# Mutating a minibinder against the thioesterase YigI

The target is the medium/long-chain acyl-CoA thioesterase YigI from Burkholderiales.

Target sequence: MTPEQLVRKVTAITGYTHAAGVEVVSAEPGQVTLSLAKKPELLQFNGFFHGGVVSGLADHAAGAAATTALPAGKIAVTVDLHVNFLAPAKGQTLLAKARTLQVGGTICVVAVELVTHPAEGQGPCAVAHVTLRVVDMPPLK

Starting binder: DNDDIDRVAFLIVDFIVSEFRRKGAKYFSVRITKDYERRTVSVRVIGYRDDNSPVAYQSVRARVSN

The two are predicted to dock like this:
């Protein structure tokens, strides 16, 4: 399968995990912690959270953290996400702890730690650094 | 819709990471670059063994039409 065929196949498959149960554990300007409880649709066959779920929670937490540090009417959208997967994401709850490192007029940078509860080892299961662009918030419906 | 681009990016990550795990990778570096105006996404995955030697690499760039 070519890379293009893979993307087309994936694009044709509508939302295999389209309803994640994300909850906000804490939120303050530039610092947001989100949690996601274990559900069958979020897991690989071996019981670990999917890599896309881990990356997606990191991305969402980073966007939330940066946006909470921006003026009203602005939102941060991800342009670059770098995730290092350090250990299997085993546990009942996946948490993303996002801390904004830089708030600029056009660019934000956020660091995210991903941990599971209960933990299977020392340290996070993944870490991410996210670069986001500041844009005007779209109209709400 | 920006949700479509995000969905495509994370599905690509799921497929590639799962494949690399089957090949013995234990650690991963995943980089995702998005351009919402052009509706493009670029995904790069590097998988490593326990000894930090690389086992696999894949880079994908796509335009999400809609």
């Amino acid at each position: 399968m070519t890379p293009e065929q893979l993307v087309r196949k994936v694009t044709a498959i509508t939302g295999y995990t389209h309803a994640a149960g994300v909850e906000v554990v804490s939120a303050e300007p530039g610092q947001v912690t989100l949690s996601l409880a274990k559900k069958p649709e979020l897991l690989q066959f071996n019981g670990f959270f999917h890599g896309g779920v881990v990356s997606g929670l990191a991305d969402h937490a980073a966007g939330a953290a940066a946006t909470t540090a921006l003026p009203a009417g602005k939102i941060a959208v991800t342009v670059d996400l770098h995730v290092n997967f350090l250990a299997p994401a085993k546990g009942q709850t996946l948490l993303a702890k996002a801390r904004t490192l830089q708030v600029g007029g056009t660019i934000c940078v956020v660091a995210v730690e991903l941990v599971t509860h209960p933990a299977e080892g020392q340290g996070p299961c993944a870490v991410a650094h996210v670069t986001l662009r500041v844009v005007d918030m779209p109209p709400l419906k | 819709d920006n949700d479509d681009i995000d969905r495509v990016a994370f599905l690509i990550v799921d497929f590639i990471v799962s494949e690399f795990r089957r090949k013995g990778a234990k650690y991963f570096s995943v980089r995702i670059t998005k351009d919402y105006e052009r509706r493009t996404v670029s995904v790069r995955v590097i998988g490593y063994r326990d000894d930090n030697s690389p086992v696999a690499y894949q880079s994908v760039r796509a335009r999400v039409s809609n």

All structures here are computed, and every effect on binding is a prediction that no experiment has checked.

## Lys34Gly

Binder Lys34, on the first strand, forms a salt bridge with target Asp59 and a backbone hydrogen bond with target Val79. With glycine there, the candidate ranks far worse than the starting design, our initial baseline.

The backbone bond survives, but the salt bridge disappears, as does one between binder Glu37 and target Arg133. Beyond removing charge, glycine may make the strand end too flexible.

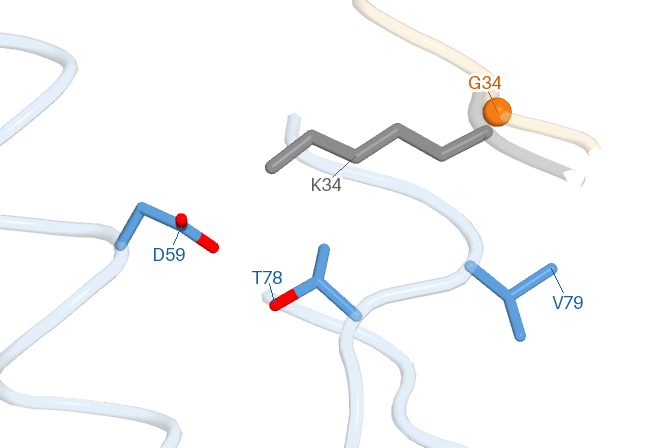
Lys34Gly, with the old residue in gray, the new in orange, and target Asp59, Thr78 and Val79 in blue. Only one of the repeated predictions is pictured each time, with dashes for its possible hydrogen bonds; the text follows the consensus of the predictions, so the two can differ.

## Val30Leu/Ser59Ile

Binder Val30 pairs backbones with target Val83 and touches Phe85, while binder Ser59, on the third strand, has no stable target contact. This pair comes out behind in the prediction.

Leu30 keeps those contacts and adds packing against Val83; Ile59 stays unengaged. Valine may suit the strand better, but either mutation could be responsible.

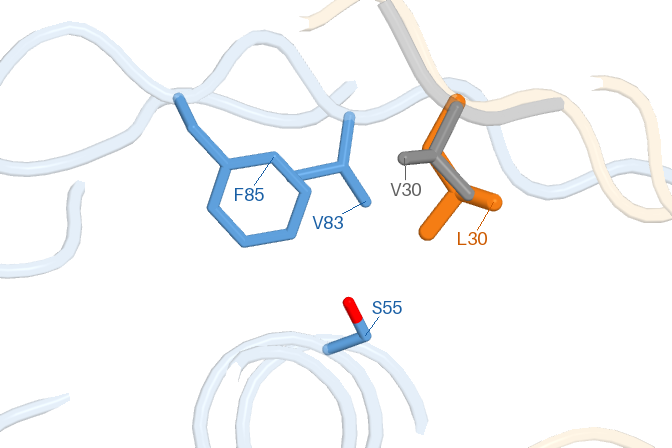
Val30Leu beside target Ser55, Val83 and Phe85.

## Phe10Leu

From the binder's first helix, Phe10 rests against target Gly52, Ser55, Gly56, Asp59 and Leu81. Leucine ranks about the same, so the baseline stays.

Leu10 gives up target Asp59 and Leu81 and picks up Tyr16, suggesting that the aromatic ring is dispensable.

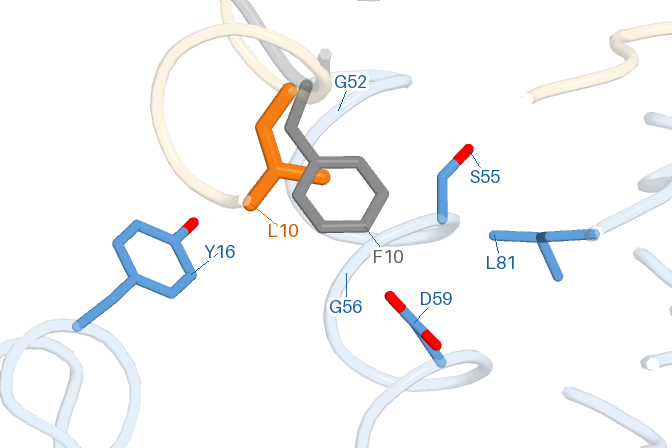
Phe10Leu with target Tyr16, Gly52, Ser55, Gly56, Asp59 and Leu81.

## Ile16Val

This mutation shortens a binder helix residue with no persistent target contact. The prediction hardly moves, and it is not kept.

Val16 is also unengaged. Elsewhere, binder Tyr36 gains packing and a hydrogen bond with target Thr78, while binder Lys34 and Glu37 lose their salt bridges. Either these changes cancel or the bridges contribute little.

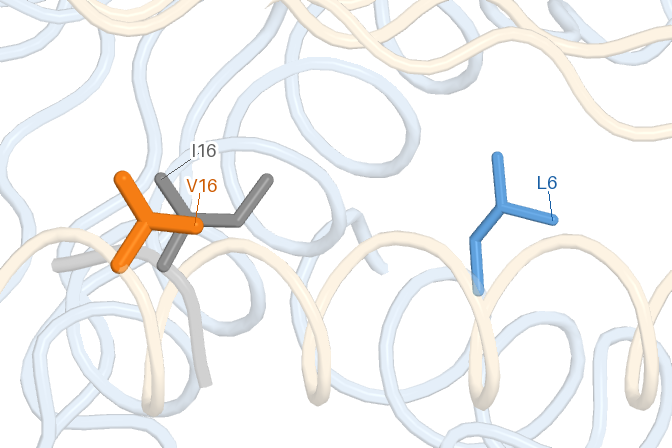
Ile16Val with target Leu6.

## Asp14Leu/Ser18Leu

Binder Asp14 touches target His50 and hydrogen-bonds to the Gly52 backbone; a helical turn away, binder Ser18 bonds to target Gln44. The double mutant is predicted to bind much more weakly.

Both hydrogen bonds vanish, although Leu14 still touches His50, and binder Phe10 loses target Leu81. Leaving polar groups unpartnered probably hurts, but the mutations' effects cannot be separated.

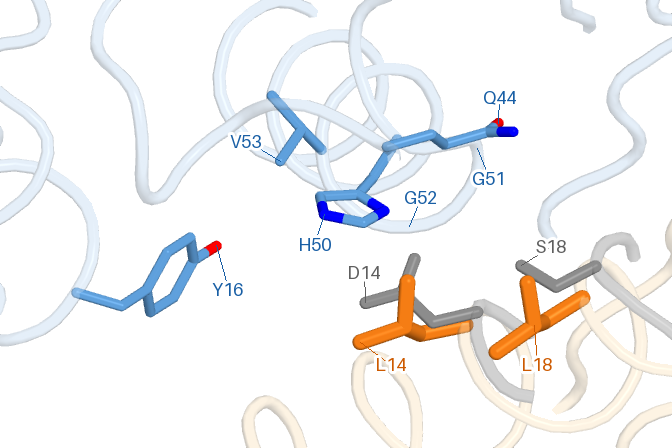
Asp14Leu/Ser18Leu with target Tyr16, Gln44 and His50 through Val53.

## Ala62Ile

Ala62, on the binder's third strand, makes no lasting target contact. Isoleucine comes out level with the baseline and is not adopted.

Ile62 stays off the interface. Binder Tyr36 gains a hydrogen bond to the target Thr78 backbone, and binder Lys34 again loses its salt bridge without apparent net cost.

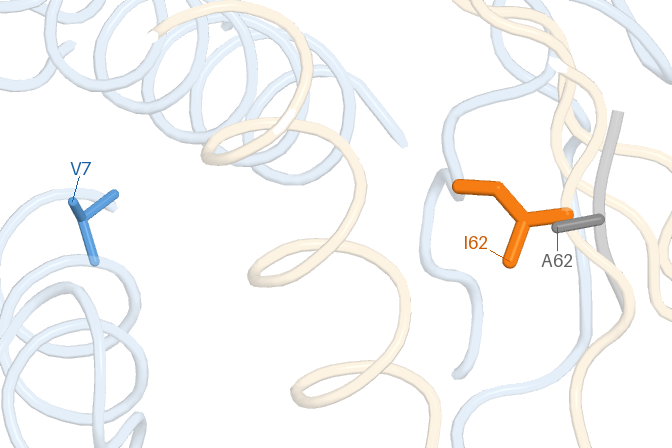
Ala62Ile with target Val7.

## Arg21Lys

On the binder helix, Arg21 hydrogen-bonds to target Gln44. Lysine ranks worse.

That bond persists, and binder Tyr36 gains one to the target Thr78 backbone, so the contacts do not explain the drop.

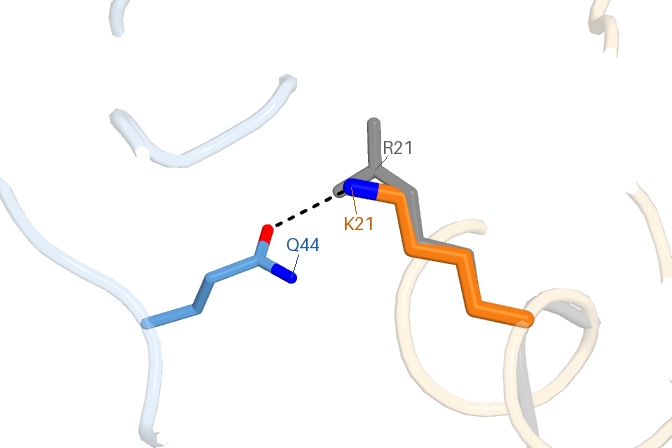
Arg21Lys beside target Gln44.

## Val8Asn/Thr33Ala

Binder helix residue Val8 has no regular target partner, whereas strand residue Thr33 hydrogen-bonds to target Asp80. The ranking is essentially unchanged, and neither mutation is kept.

Asn8 remains unengaged, and Ala33 only grazes target Val79 and Asp80. The threonine's hydrogen bond looks optional.

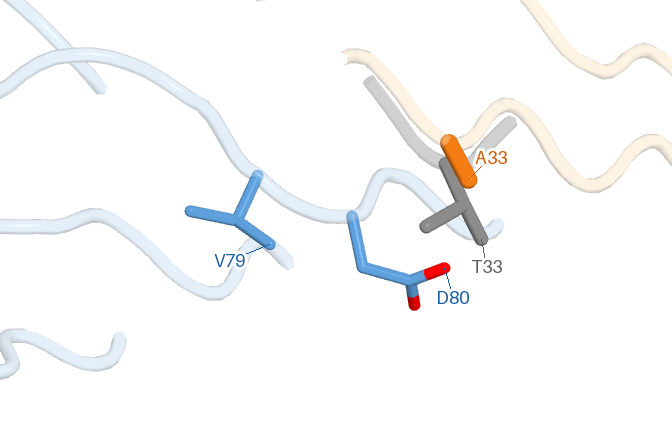
Thr33Ala beside target Val79 and Asp80.

## Phe28Ala

Binder Phe28 both pairs backbones with target Phe85 and leans against it. Alanine roughly ties in the prediction, leaving the baseline in place.

Ala28 retains both interactions, and binder Tyr36 adds a hydrogen bond to target Thr78. The backbone may matter more here than the ring.

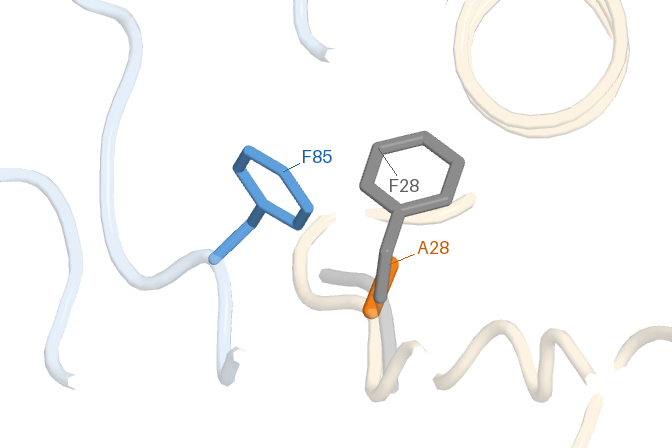
Phe28Ala beside target Phe85.

## Arg31His/Lys34Gln

Binder Arg31 and Lys34 form salt bridges with target Asp80 and Asp59, respectively. Replacing both puts the candidate behind in the prediction.

His31 hydrogen-bonds to Asp80 and touches target His82, while Gln34 keeps only the backbone bond. Binder Tyr36 and Glu37 also lose target Val77 and Arg133. Reduced positive charge opposite the aspartates is a plausible cause, though neither mutation is isolated.

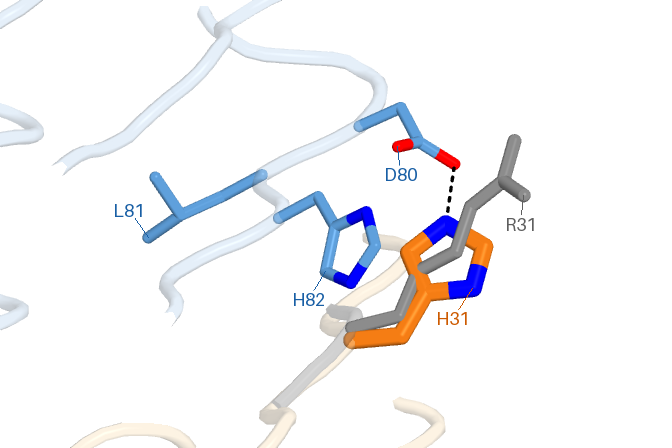
Arg31His with target Asp80, Leu81 and His82.

## Ile32Lys

On the binder's first strand, Ile32 meets target Leu81 through backbone pairing and side-chain packing. Lysine ranks far worse.

No reliable bound structure emerges, so the new contacts are unknown. Burying a charge against leucine is the likely problem.

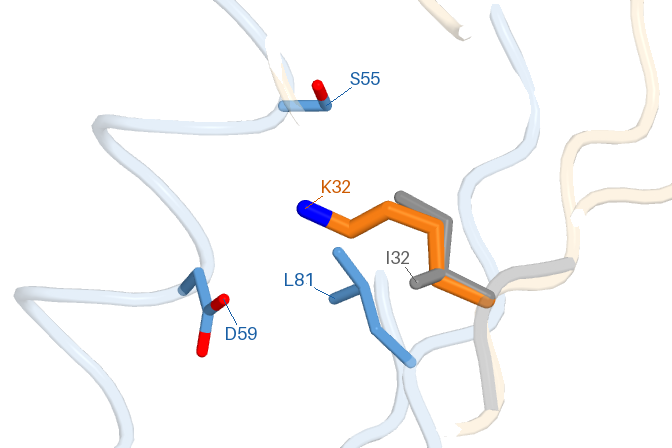
Ile32Lys with target Ser55, Asp59 and Leu81.

## Phe10Asn

A small amide replaces the binder ring that covers the target helix around Gly52 and Gly56 and reaches Leu81. This candidate is predicted to bind much more tightly and becomes the baseline.

Asn10 touches target Gly52 and hydrogen-bonds to Tyr16. Since leucine also reaches Tyr16 without benefit, the gain probably comes from the polar interaction more than from shrinking the side chain.

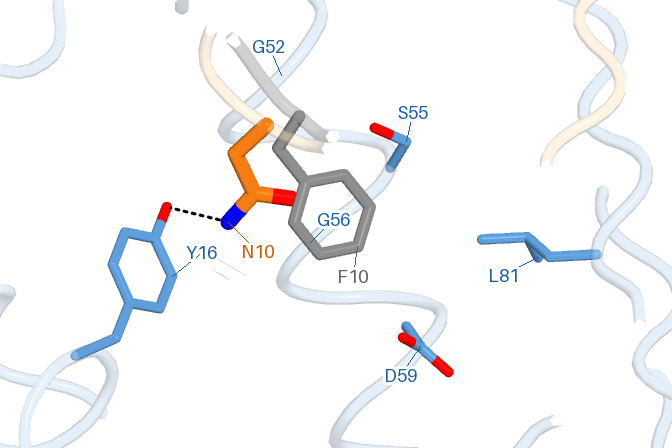
Phe10Asn with target Tyr16, Gly52, Ser55, Gly56, Asp59 and Leu81.

## Asp14Ser

Binder Asp14 lies against target His50 and bonds to the Gly52 backbone, near the start of a target helix. Serine comes out ahead in the prediction and joins Asn10 in the baseline.

Ser14 makes the same contacts, so they do not explain the gain. A small neutral hydroxyl may be cheaper to strip of water than a carboxylate.

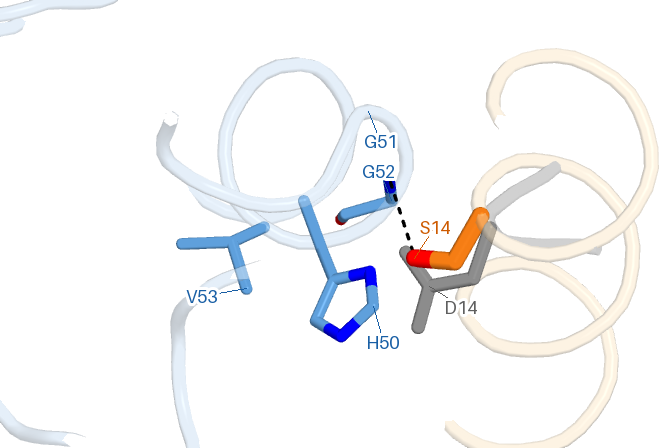
Asp14Ser with target His50, Gly51, Gly52 and Val53.

## Phe28Leu/Pro54Leu

Binder Phe28 sits against target Phe85, while binder Pro54 occupies a loop without stable target contact. Together the mutations rank better, and both are carried forward.

Leu28 preserves the backbone bond and packing, Leu54 stays unengaged, and binder Val17 now reaches Phe85. The helix may settle closer to that ring, but neither mutation can take sole credit.

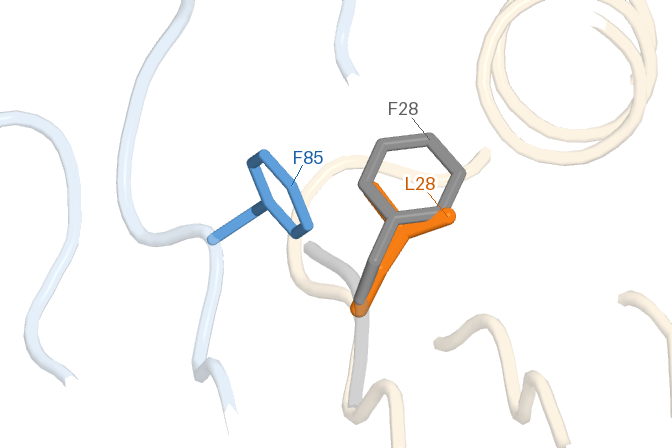
Phe28Leu beside target Phe85.

## Asn10Leu

In this baseline, binder Asn10 hydrogen-bonds to target Tyr16 and touches both it and Gly52. Leucine is predicted to bind more weakly, so asparagine stays.

Leu10 touches the same residues but cannot make the hydrogen bond, supporting the idea that this bond is asparagine's advantage.

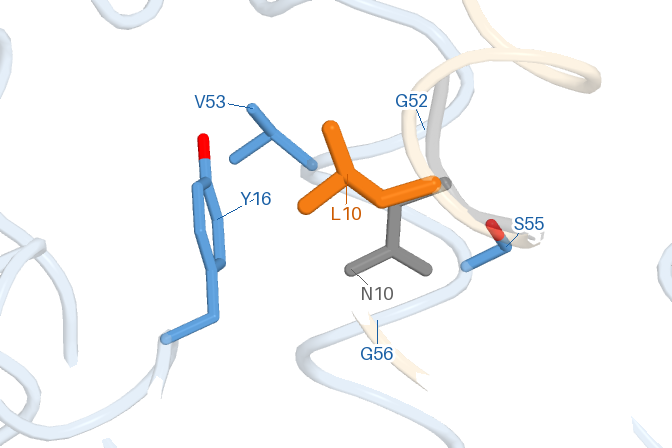
Asn10Leu with target Tyr16, Gly52, Val53, Ser55 and Gly56.

## Ser14His/Arg31Thr

Binder Ser14 touches target His50 and bonds to the Gly52 backbone; binder Arg31 salt-bridges target Asp80 and lies against His82. The candidate ranks worse and is dropped.

His14 now hydrogen-bonds to target His50, and Thr31 to target His82. These apparently fail to compensate for the lost Gly52 bond and salt bridge, though each mutation's share is unknown.

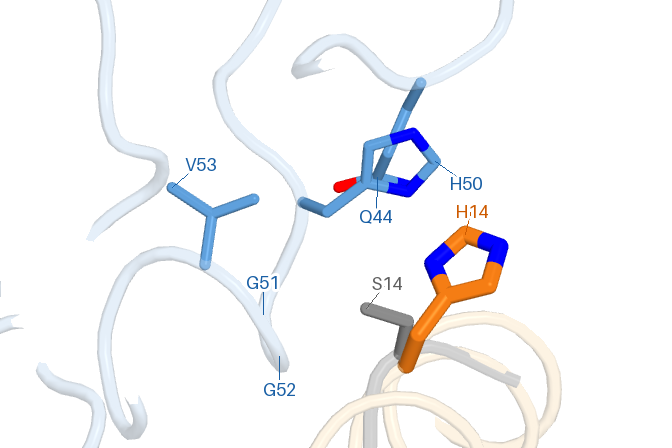
Ser14His with target Gln44 and His50 through Val53.

## Ile32Trp

A large aromatic replaces binder Ile32, the strand partner of target Leu81. It falls far behind the baseline in the prediction.

Trp32 keeps the Leu81 interactions and also reaches target Asp59 and Thr78, while binder Thr33 trades its hydrogen bond to target Asp80 for simple contact. Taken with the lysine result, this suggests a site that needs a hydrophobic residue of modest size.

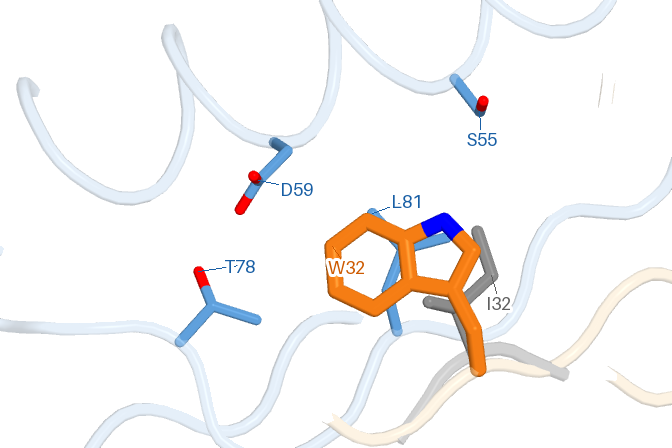
Ile32Trp with target Ser55, Asp59, Thr78 and Leu81.

## The final design and what YigI wants

The best design carries Phe10Asn/Asp14Ser/Phe28Leu/Pro54Leu. It ranks far better than the start, and its interface is confidently predicted.

Final binder: DNDDIDRVANLIVSFIVSEFRRKGAKYLSVRITKDYERRTVSVRVIGYRDDNSLVAYQSVRARVSN

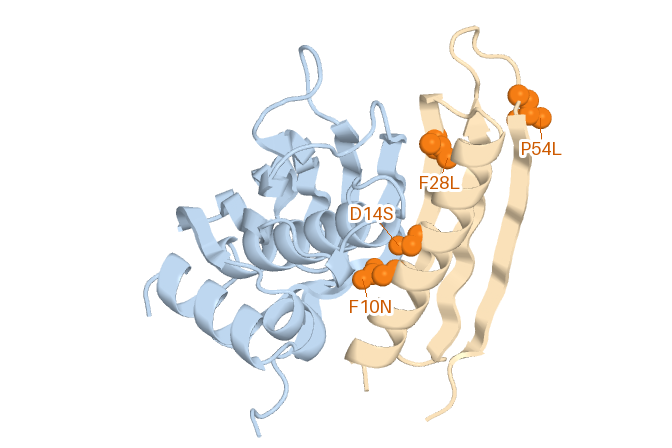
The final complex, with the target pale blue, the binder pale orange and the mutated side chains as orange spheres.

The predictions favor a binder strand whose positions 28, 30, 32 and 34 pair with the backbones of target Phe85, Val83, Leu81 and Val79. On the binder, keep isoleucine at 32, probably valine at 30, and positive residues at 31 and 34 facing the target aspartates, although the salt bridge from 34 appears expendable. Positions 28 and 33 are more forgiving.

On the binder helix, they favor small, neutral hydrogen-bonding residues: Asn10 for target Tyr16, and Ser14 for the target Gly52 backbone. Binder Val13 and Val17 supply nonpolar packing, and arginine is preferred over lysine at 21, opposite target Gln44.

They disfavor charge or bulk at 32, glycine at 34, hydrophobic residues at 10 and, less certainly, side chains at 14 that give up the bond to target Gly52.